A protein surface that mixes positive and negative charges with nonpolar side chains and exposed backbone poses an awkward problem: a partner must cover it while compensating the polar groups that lose their water. An antibody Fv faced such a site on an RNA-binding S4 domain-containing protein from Pseudomonadota. All structures and binding effects described here were computed, and none was tested by experiment.

Target sequence: MVAADAVRIDKLLWFLRLSKSRSQAQGLIAEGHVRLNGKRVEKSSIEARIGDILTLPRGEGAIAVRVDAMPSRRGPATEARACYSEI

Starting Fv: VH: EVQLVQSGAEVKKPGESLKISCKGSGYNFIFFDIGWVRQMPGKGLEWMGIIGPLDSDTRYSPSFQGQVTISADKSITTAYLQWSSLKASDTAMYYCARNSAPYGLNYWGQGTLVTVSS VL: DIVMTQTPLSSPVTLGQPASISCRSSQSVVRSYGGNGLSWLQQRPGQPPRLLIYDVSKRYSGVPDRFSGSGAGTDFTLKISRVEAEDVGVYYCMQNRKLISTFGGGTKVEIK

Here is the predicted structure of the unmutated complex.
């Protein structure tokens, strides 16, 4: 059984604390500012998996993160940071 | 320091092909989109299109779809704008600019003047 | 596309006097992740454009405080409190809410 094998990218950004809310994540995606494995994504329903690389705005530039573990909730910042690596 | 350095001015005849370049430096090239902006003599700025250099995801404004080709070579941190067959109406200044989410176009190339005349 | 409409087309100004430039967007430029995708560019004669103001009212690095931006919704204004000779040029509003940006038609500021 594959528990949380794939998570909607809007939910994942919210869980990882890479956005302040799921609605903010949805807007960021719809406005074309998010990439999944190098490809621009514009639909919030696209799913991400462990090993995927997310690219999104941070400050005046951008960051790339690899999903190392799939979070099941929006927990504390330390829990979120344990789920990804900046690359 | 972030820099966008464009290729030099071009004087061409109608029907000729042309490829001009925009080399980025001082930042991680694949994390930022590059846009191309046209400015016809005495006129305002026109957005032509944008490219994500990692996967060459290219989007054109409607006026320029099918009129030019935007491309990138990430191995030499360079974006390109090219025409297969120039027209006199392509005479303009062409700028590249780096797109940053909070600012928009905060870094600009120096421009490439393209003159197309018989 | 979000259409950006600028007025006036030309703004001749006596040196040391204020200038005011208006920009109206056809749609909201409010970003879903905060702030507004509304910027102002300056293009001095013979130079590439440069960023002056972003997020409606925030001055970009190195921009003098005589430049200020304001607005809400779809109506925005750039003001120069006291025009100097170096401020001659064309000013553009630009929306960067969407991936494909759009520009206003430009406003020429010149000394009369």
């Amino acid at each position: 059984m594959v528990a949380a094998d794939a998570v909607r990218i809007d939910k994942l950004l919210w869980f990882l604390r890479l956005s302040k809310s799921r609605s903010q994540a949805q807007g960021l995606i719809a406005e074309g500012h998010v990439r999944l494995n190098g490809k621009r994504v514009e639909k919030s329903s696209i799913e991400a998996r462990i090993g995927d690389i997310l690219t999104l705005p941070r400050g005046e530039g951008a960051i790339a993160v690899r999903v190392d573990a799939m979070p099941s909730r929006r927990g504390p910042a330390t829990e979120a940071r344990a789920c990804y690596s900046e690359i | 320091e972030v820099q966008l350095v464009q290729s030099g001015a071009e004087v061409k005849k109608p029907g000729e092909s042309l490829k001009i370049s925009c080399k980025g430096s001082g930042y991680n090239f694949i994390f930022f989109d590059i846009g191309w902006v046209r400015q016809m003599p005495g006129k305002g700025l026109e957005w032509m299109g944008i490219i994500g250099p990692l996967d060459s995801d290219t989007r054109y404004s409607p006026s320029f779809q099918g009129q030019v080709t935007i491309s990138a070579d990430k191995s030499i941190t360079t974006a390109y704008l090219q025409w297969s067959s120039l027209k006199a109406s392509d005479t303009a200044m062409y700028y590249c600019a780096r797109n940053s989410a909070p600012y928009g176009l905060n870094y600009w190339g120096q421009g490439t003047l393209v003159t197309v005349s018989s | 596309d979000i259409v950006m409409t600028q007025t006036p087309l030309s703004s001749p100004v006596t040196l040391g006097q204020p200038a005011s430039i208006s920009c109206r967007s056809s749609q909201s430029v409010v970003r879903s992740y905060g702030g507004n995708g509304l910027s102002w560019l300056q293009q001095r004669p013979g130079q590439p454009p440069r960023l002056l103001i972003y997020d409606v009212s925030k001055r970009y690095s190195g921009v003098p405080d005589r430049f200020s931006g304001s607005g809400a919704g779809t109506d925005f204004t750039l003001k120069i409190s006291r025009v100097e000779a170096e401020d001659v040029g064309v000013y553009y509003c630009m929306q960067n809410r969407k991936l494909i940006s759009t520009f206003g038609g430009g406003t020429k500021v010149e000394i009369k």

Numbering runs sequentially along each chain rather than by an antibody scheme, and antibody residues are labeled heavy or light. Each step was compared with the parent, the best design up to that point. The first parent, the starting Fv, could not be placed reliably on the target.

The first step changed heavy alanine 101 to methionine, in CDR-H3, and scored about level with the parent. The methionine lay against target Leu28, His33 and Pro57, plausible company for a flexible, nonpolar side chain. Those contacts brought no clear advantage, and alanine stayed.

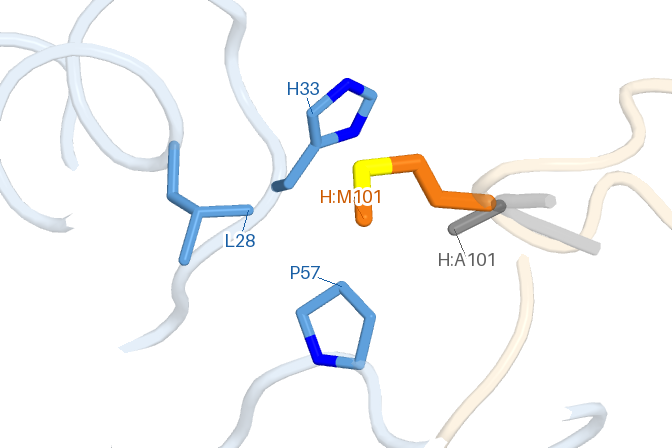
Heavy alanine 101 to methionine beside target Leu28, His33 and Pro57, with the old side chain gray, the new one orange and target residues blue. Each close-up shows one of several predicted models, with close polar atoms joined by dashes; the text follows the consensus of the predictions, so the two can differ.

Swapping heavy glycine 52 to glutamate, in CDR-H2, was computed to be unfavorable. It put bulk and negative charge where there had been no side chain, but neither version had a dependable placement from which to read a cause.

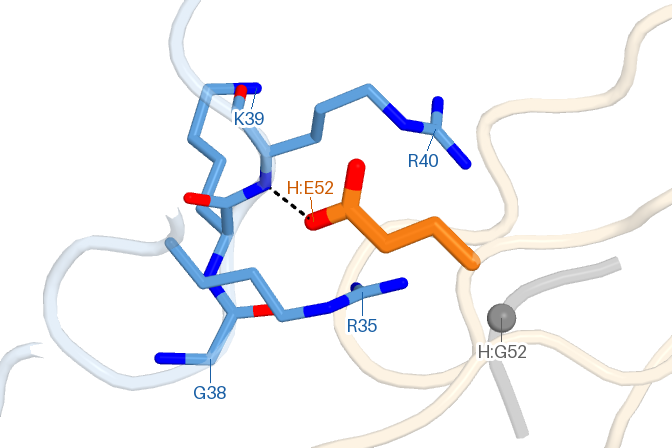
Heavy glycine 52 to glutamate, with target Arg35, Gly38, Lys39 and Arg40.

With heavy glycine 52 to lysine and light serine 32 to threonine, in CDR-L1, the Fv was predicted to bind more weakly. Its position remained uncertain. The opposite charge had not helped at heavy position 52, although the threonine might have shared the blame.

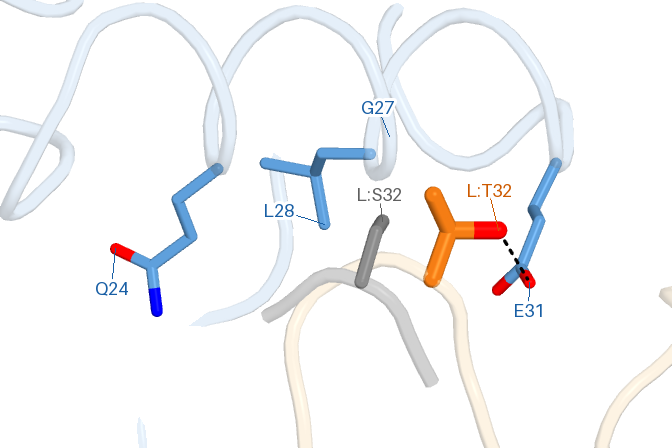
Light serine 32 to threonine, with target Gln24, Gly27, Leu28 and Glu31.

The next step paired heavy aspartate 57 to arginine, in CDR-H2, with light leucine 99 to glutamate, in CDR-L3, and scored below the parent. One swap reversed a charge and the other introduced one. No trustworthy complex emerged to show which mattered.

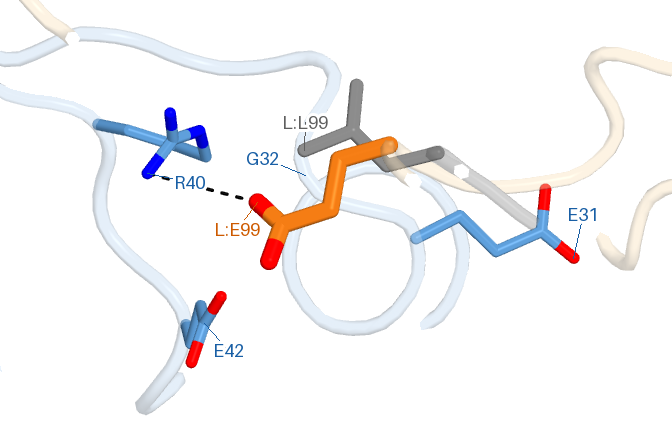
Light leucine 99 to glutamate, with target Glu31, Gly32, Arg40 and Glu42.

Light tyrosine 33 to phenylalanine, in CDR-L1, and light arginine 97 to lysine, in CDR-L3, left predicted binding essentially unchanged. Light Phe33 rested on target Leu28 and His33 and made a backbone hydrogen bond to target Gln24, while light Lys97 only grazed target Glu31 and His33. The swaps preserved an aromatic ring and a positive charge, and neither was kept.

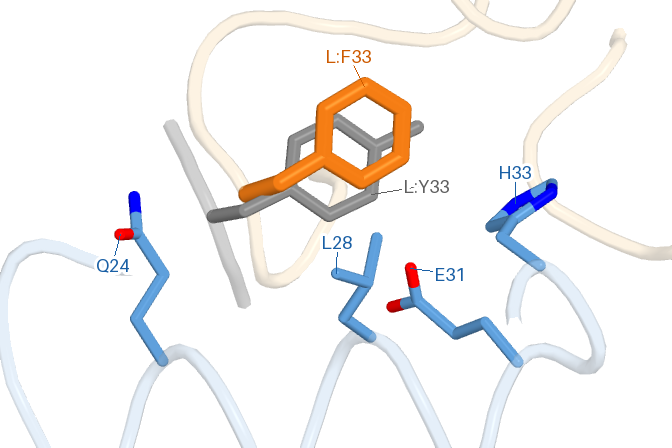
Light tyrosine 33 to phenylalanine, with target Gln24, Leu28, Glu31 and His33.

Changing heavy glycine 52 to tyrosine was computed to be unfavorable, and again the placement was unresolved. Acidic, basic and aromatic replacements had now all appeared in poorer designs, suggesting that the position had little room or needed glycine's backbone freedom.

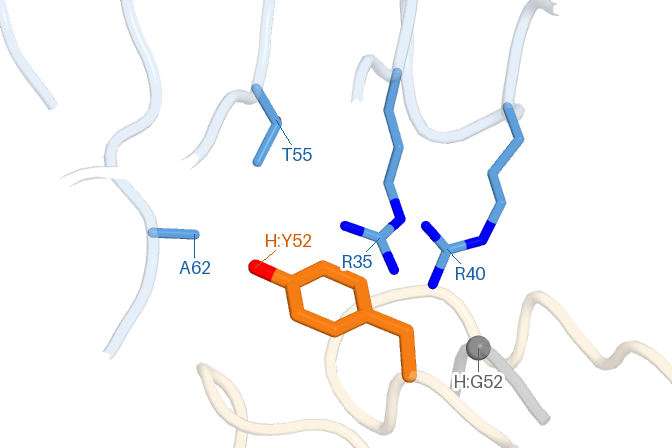
Heavy glycine 52 to tyrosine, with target Arg35, Arg40, Thr55 and Ala62.

In CDR-H3, heavy proline 102 to phenylalanine and heavy tyrosine 103 to histidine together scored above the parent. The complex was now well defined: heavy Phe102 lay on target Pro57, and heavy His103 touched target Gly59 and Glu60, hydrogen bonding to the glycine's backbone. Aromatic faces pair well with proline rings, and removing the antibody's own proline may have freed the loop. Both swaps were carried forward, their separate shares unknown.

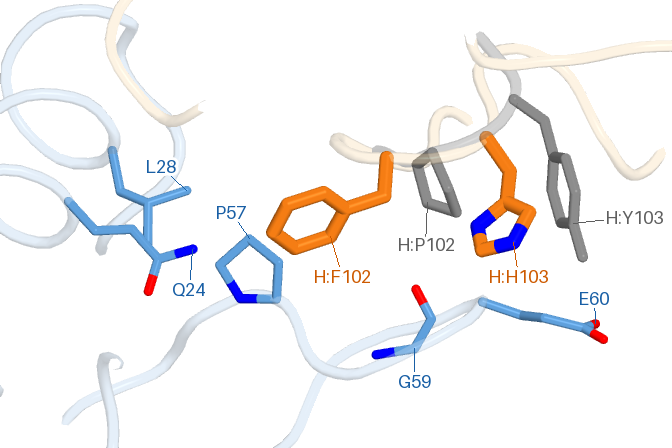
Heavy proline 102 to phenylalanine and heavy tyrosine 103 to histidine, with target Gln24, Leu28, Pro57, Gly59 and Glu60.

Heavy phenylalanine 31 to leucine, in CDR-H1, and heavy leucine 54 to histidine, in CDR-H2, gave a design predicted to bind more tightly. Where heavy Phe31 had touched target Thr55 and Ala64, the leucine met Thr55, Ala62 and Ile63, perhaps fitting those strands better than a rigid ring. Heavy position 54 stayed against target Gly38, while light Tyr60 lost its contact with target Glu60. The pair entered the parent together.

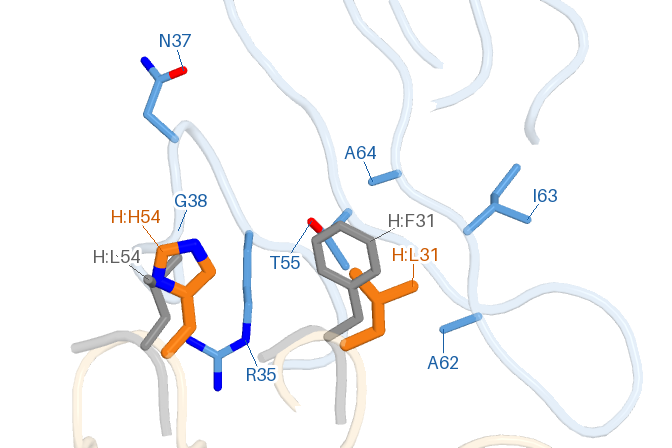
Heavy phenylalanine 31 to leucine and heavy leucine 54 to histidine, with target Gly38, Thr55, Ala62, Ile63 and Ala64.

Combining heavy arginine 59 to glutamine, in CDR-H2, with heavy phenylalanine 102 to threonine scored far below the parent, and the Fv no longer docked convincingly. Heavy Arg59 had formed a salt bridge with target Glu42, despite lying near the like charge of target Arg40. Glutamine could not keep that ion pair, and threonine offered target Pro57 much less surface than the ring had. Either loss could have been responsible.

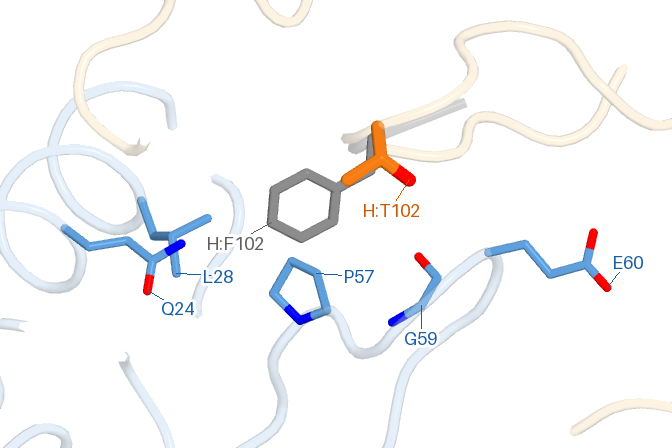
Heavy phenylalanine 102 to threonine, laid onto the parent's pose, with target Gln24, Leu28, Pro57, Gly59 and Glu60.

Heavy arginine 59 to alanine, made with heavy serine 100 to threonine in CDR-H3, was computed to be strongly unfavorable. No reliable placement survived. The partner of target Glu42 was gone again, and an added methyl may have disturbed the hydrogen bond from heavy Ser100 to the backbone of target Glu60. Suspicion fell on the arginine's loss, though it was never tested alone.

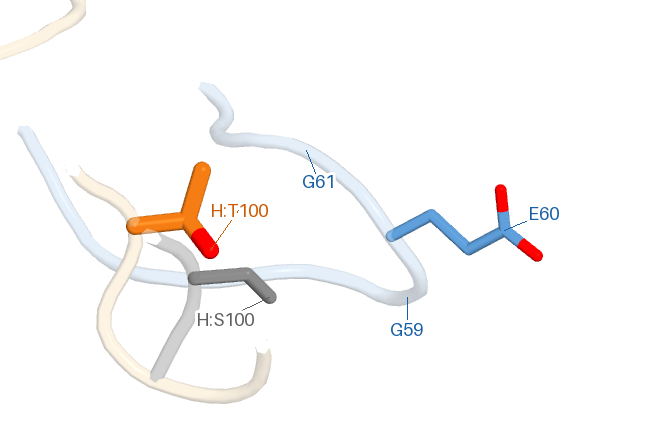
Heavy serine 100 to threonine, with target Gly59, Glu60 and Gly61.

After heavy leucine 31 to phenylalanine and heavy alanine 101 to leucine, the Fv was predicted to bind much more weakly, and its orientation became uncertain. The first swap removed the leucine from target Thr55, Ala62 and Ile63; the second enlarged a side chain already touching target His33 and Pro57. A branched residue may have fitted poorly there, but size alone was a doubtful explanation, since methionine had been tolerated in the starting Fv.

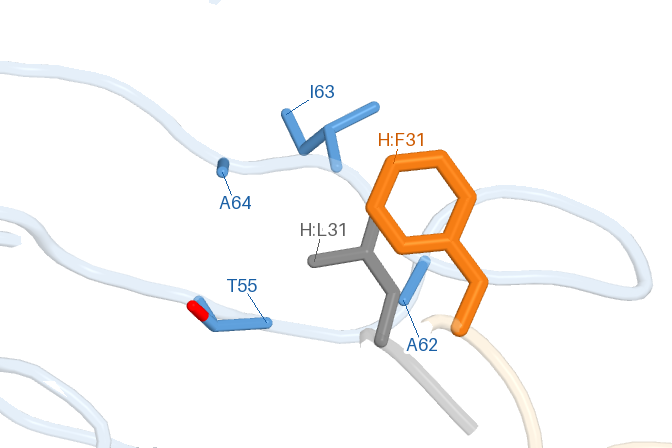
Heavy leucine 31 to phenylalanine, with target Thr55, Ala62, Ile63 and Ala64.

Heavy histidine 103 to tyrosine, together with light asparagine 96 to serine in CDR-L3, was computed to be favorable, and both were kept. In this parent the histidine touched only target Glu60, whereas the larger tyrosine covered Gly59 as well. Light position 96 made no persistent target contact in either form, so any contribution was presumably indirect. The tyrosine's return hinted that heavy Phe102 had supplied the earlier CDR-H3 gain.

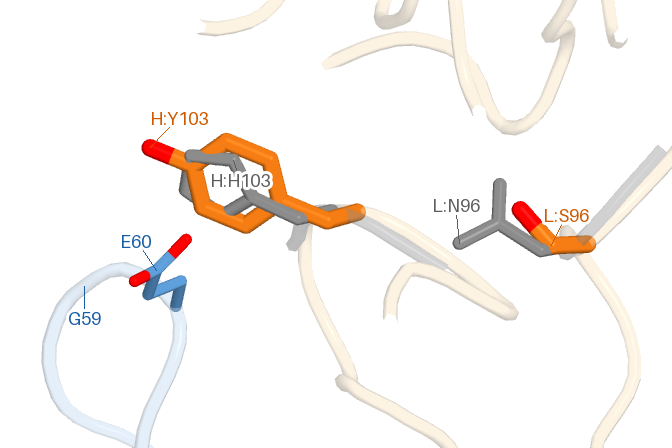
Heavy histidine 103 to tyrosine and light asparagine 96 to serine, with target Gly59 and Glu60.

A step joining heavy tyrosine 103 to lysine with heavy asparagine 106 to valine, both in CDR-H3, scored far below the parent and yielded no credible complex. The tyrosine had covered target Gly59 and Glu60, while the asparagine had merely brushed Glu60. Lysine might seem a natural partner for that glutamate, but this loop may have preferred a flat ring, or valine may have altered the shape of CDR-H3.

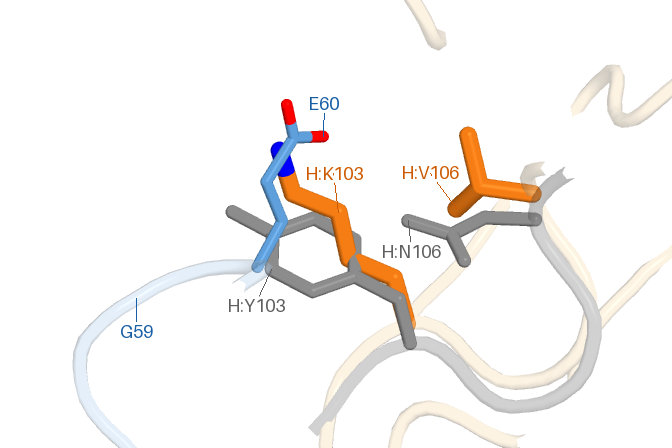
Heavy tyrosine 103 to lysine and heavy asparagine 106 to valine, laid onto the parent's pose, with target Gly59 and Glu60.

The swap of heavy phenylalanine 32 to asparagine, in CDR-H1, gave an Fv predicted to bind more tightly, which became the parent. The ring had leaned on target Gly61 and Ala62; the amide instead hydrogen bonded to the backbone of Ala62. Neighboring heavy Leu31 also gained a backbone hydrogen bond to target Arg35 and a contact with target Ala64. Here the gain belonged to one swap, probably because a smaller, polar side chain satisfied exposed backbone and let the loop settle closer.

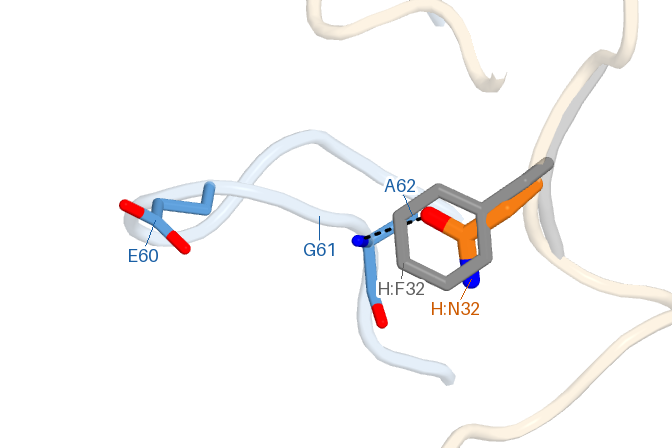
Heavy phenylalanine 32 to asparagine, with target Glu60, Gly61 and Ala62.

Heavy histidine 54 to tryptophan, with heavy tyrosine 107 to asparagine in CDR-H3, was computed to be roughly neutral. Tryptophan sat on target Gly38 as histidine had. Heavy Asn107 gave up the tyrosine's hydrogen bond and packing with target Glu60, and heavy Leu31 lost its bond to target Arg35, but heavy Asn106 gained one to the Glu60 backbone. Gains and losses may have canceled, and the parent stood.

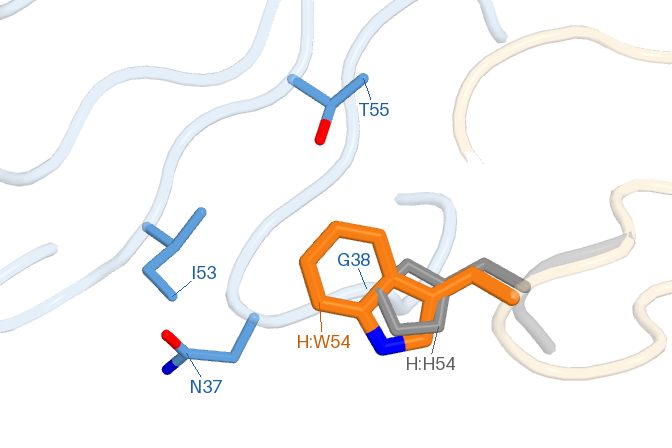
Heavy histidine 54 to tryptophan, with target Asn37, Gly38, Ile53 and Thr55.

With heavy aspartate 33 to leucine, in CDR-H1, and heavy arginine 98 to asparagine, in CDR-H3, the design was predicted to bind far more weakly and could not be positioned with confidence. Heavy Asp33 had formed salt bridges with target Arg35 and Arg40, and heavy Arg98 had hydrogen bonded to the backbone of target Glu60. Leucine could not balance those charges and asparagine probably lacked the reach, but the two costs were not separated.

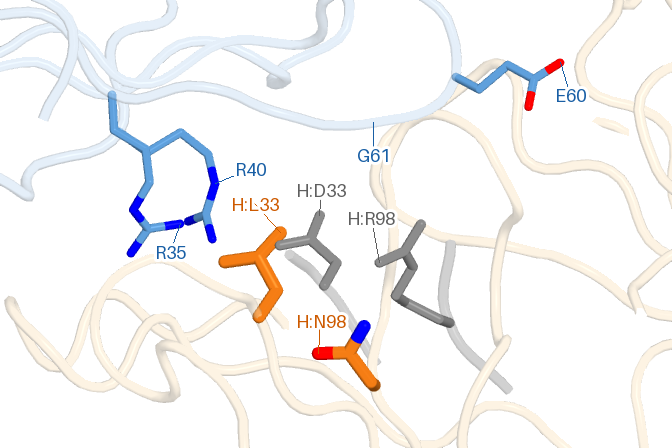
Heavy aspartate 33 to leucine and heavy arginine 98 to asparagine, with target Arg35, Arg40, Glu60 and Gly61.

The best design was therefore the parent that had acquired heavy Asn32. It also differed from the start by heavy Leu31, His54 and Phe102 and light Ser96. It scored far above the starting Fv, with a confidently modeled interface.

Final Fv: VH: EVQLVQSGAEVKKPGESLKISCKGSGYNFILNDIGWVRQMPGKGLEWMGIIGPHDSDTRYSPSFQGQVTISADKSITTAYLQWSSLKASDTAMYYCARNSAFYGLNYWGQGTLVTVSS VL: DIVMTQTPLSSPVTLGQPASISCRSSQSVVRSYGGNGLSWLQQRPGQPPRLLIYDVSKRYSGVPDRFSGSGAGTDFTLKISRVEAEDVGVYYCMQSRKLISTFGGGTKVEIK

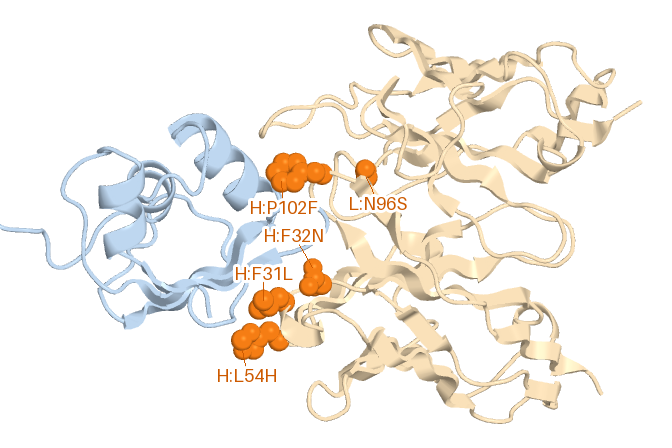
The whole final complex, with the target pale blue, the antibody pale orange and side chains that differ from the start as orange spheres.

The predictions favored an antibody that answered each part of this surface in kind. For the charges, that meant carboxylates at heavy Asp33, facing target Arg35 and Arg40, and at heavy Asp57, facing Arg40, with basic heavy Arg59 and light Lys98 opposite target Glu42 and Glu31, respectively. For packing, it meant aliphatic heavy Leu31 on the target strands around Thr55 and Ile63, small heavy Ala101 and aromatic heavy Phe102 at target Pro57, and light Tyr33 against the target helix and His33. The target stretch from Gly59 to Ala62 was best served by a ring at heavy position 103 and by hydrogen bonds: heavy Asn32, Arg98 and Ser100 to its backbone, and heavy Tyr107 and light Tyr60 to Glu60.

The models disfavored large side chains at heavy position 52 and preferred asparagine to phenylalanine at heavy position 32. On the less certain evidence of paired swaps, they also argued against removing the charged partners at heavy positions 33, 57 and 59 or giving up the rings at heavy positions 102 and 103.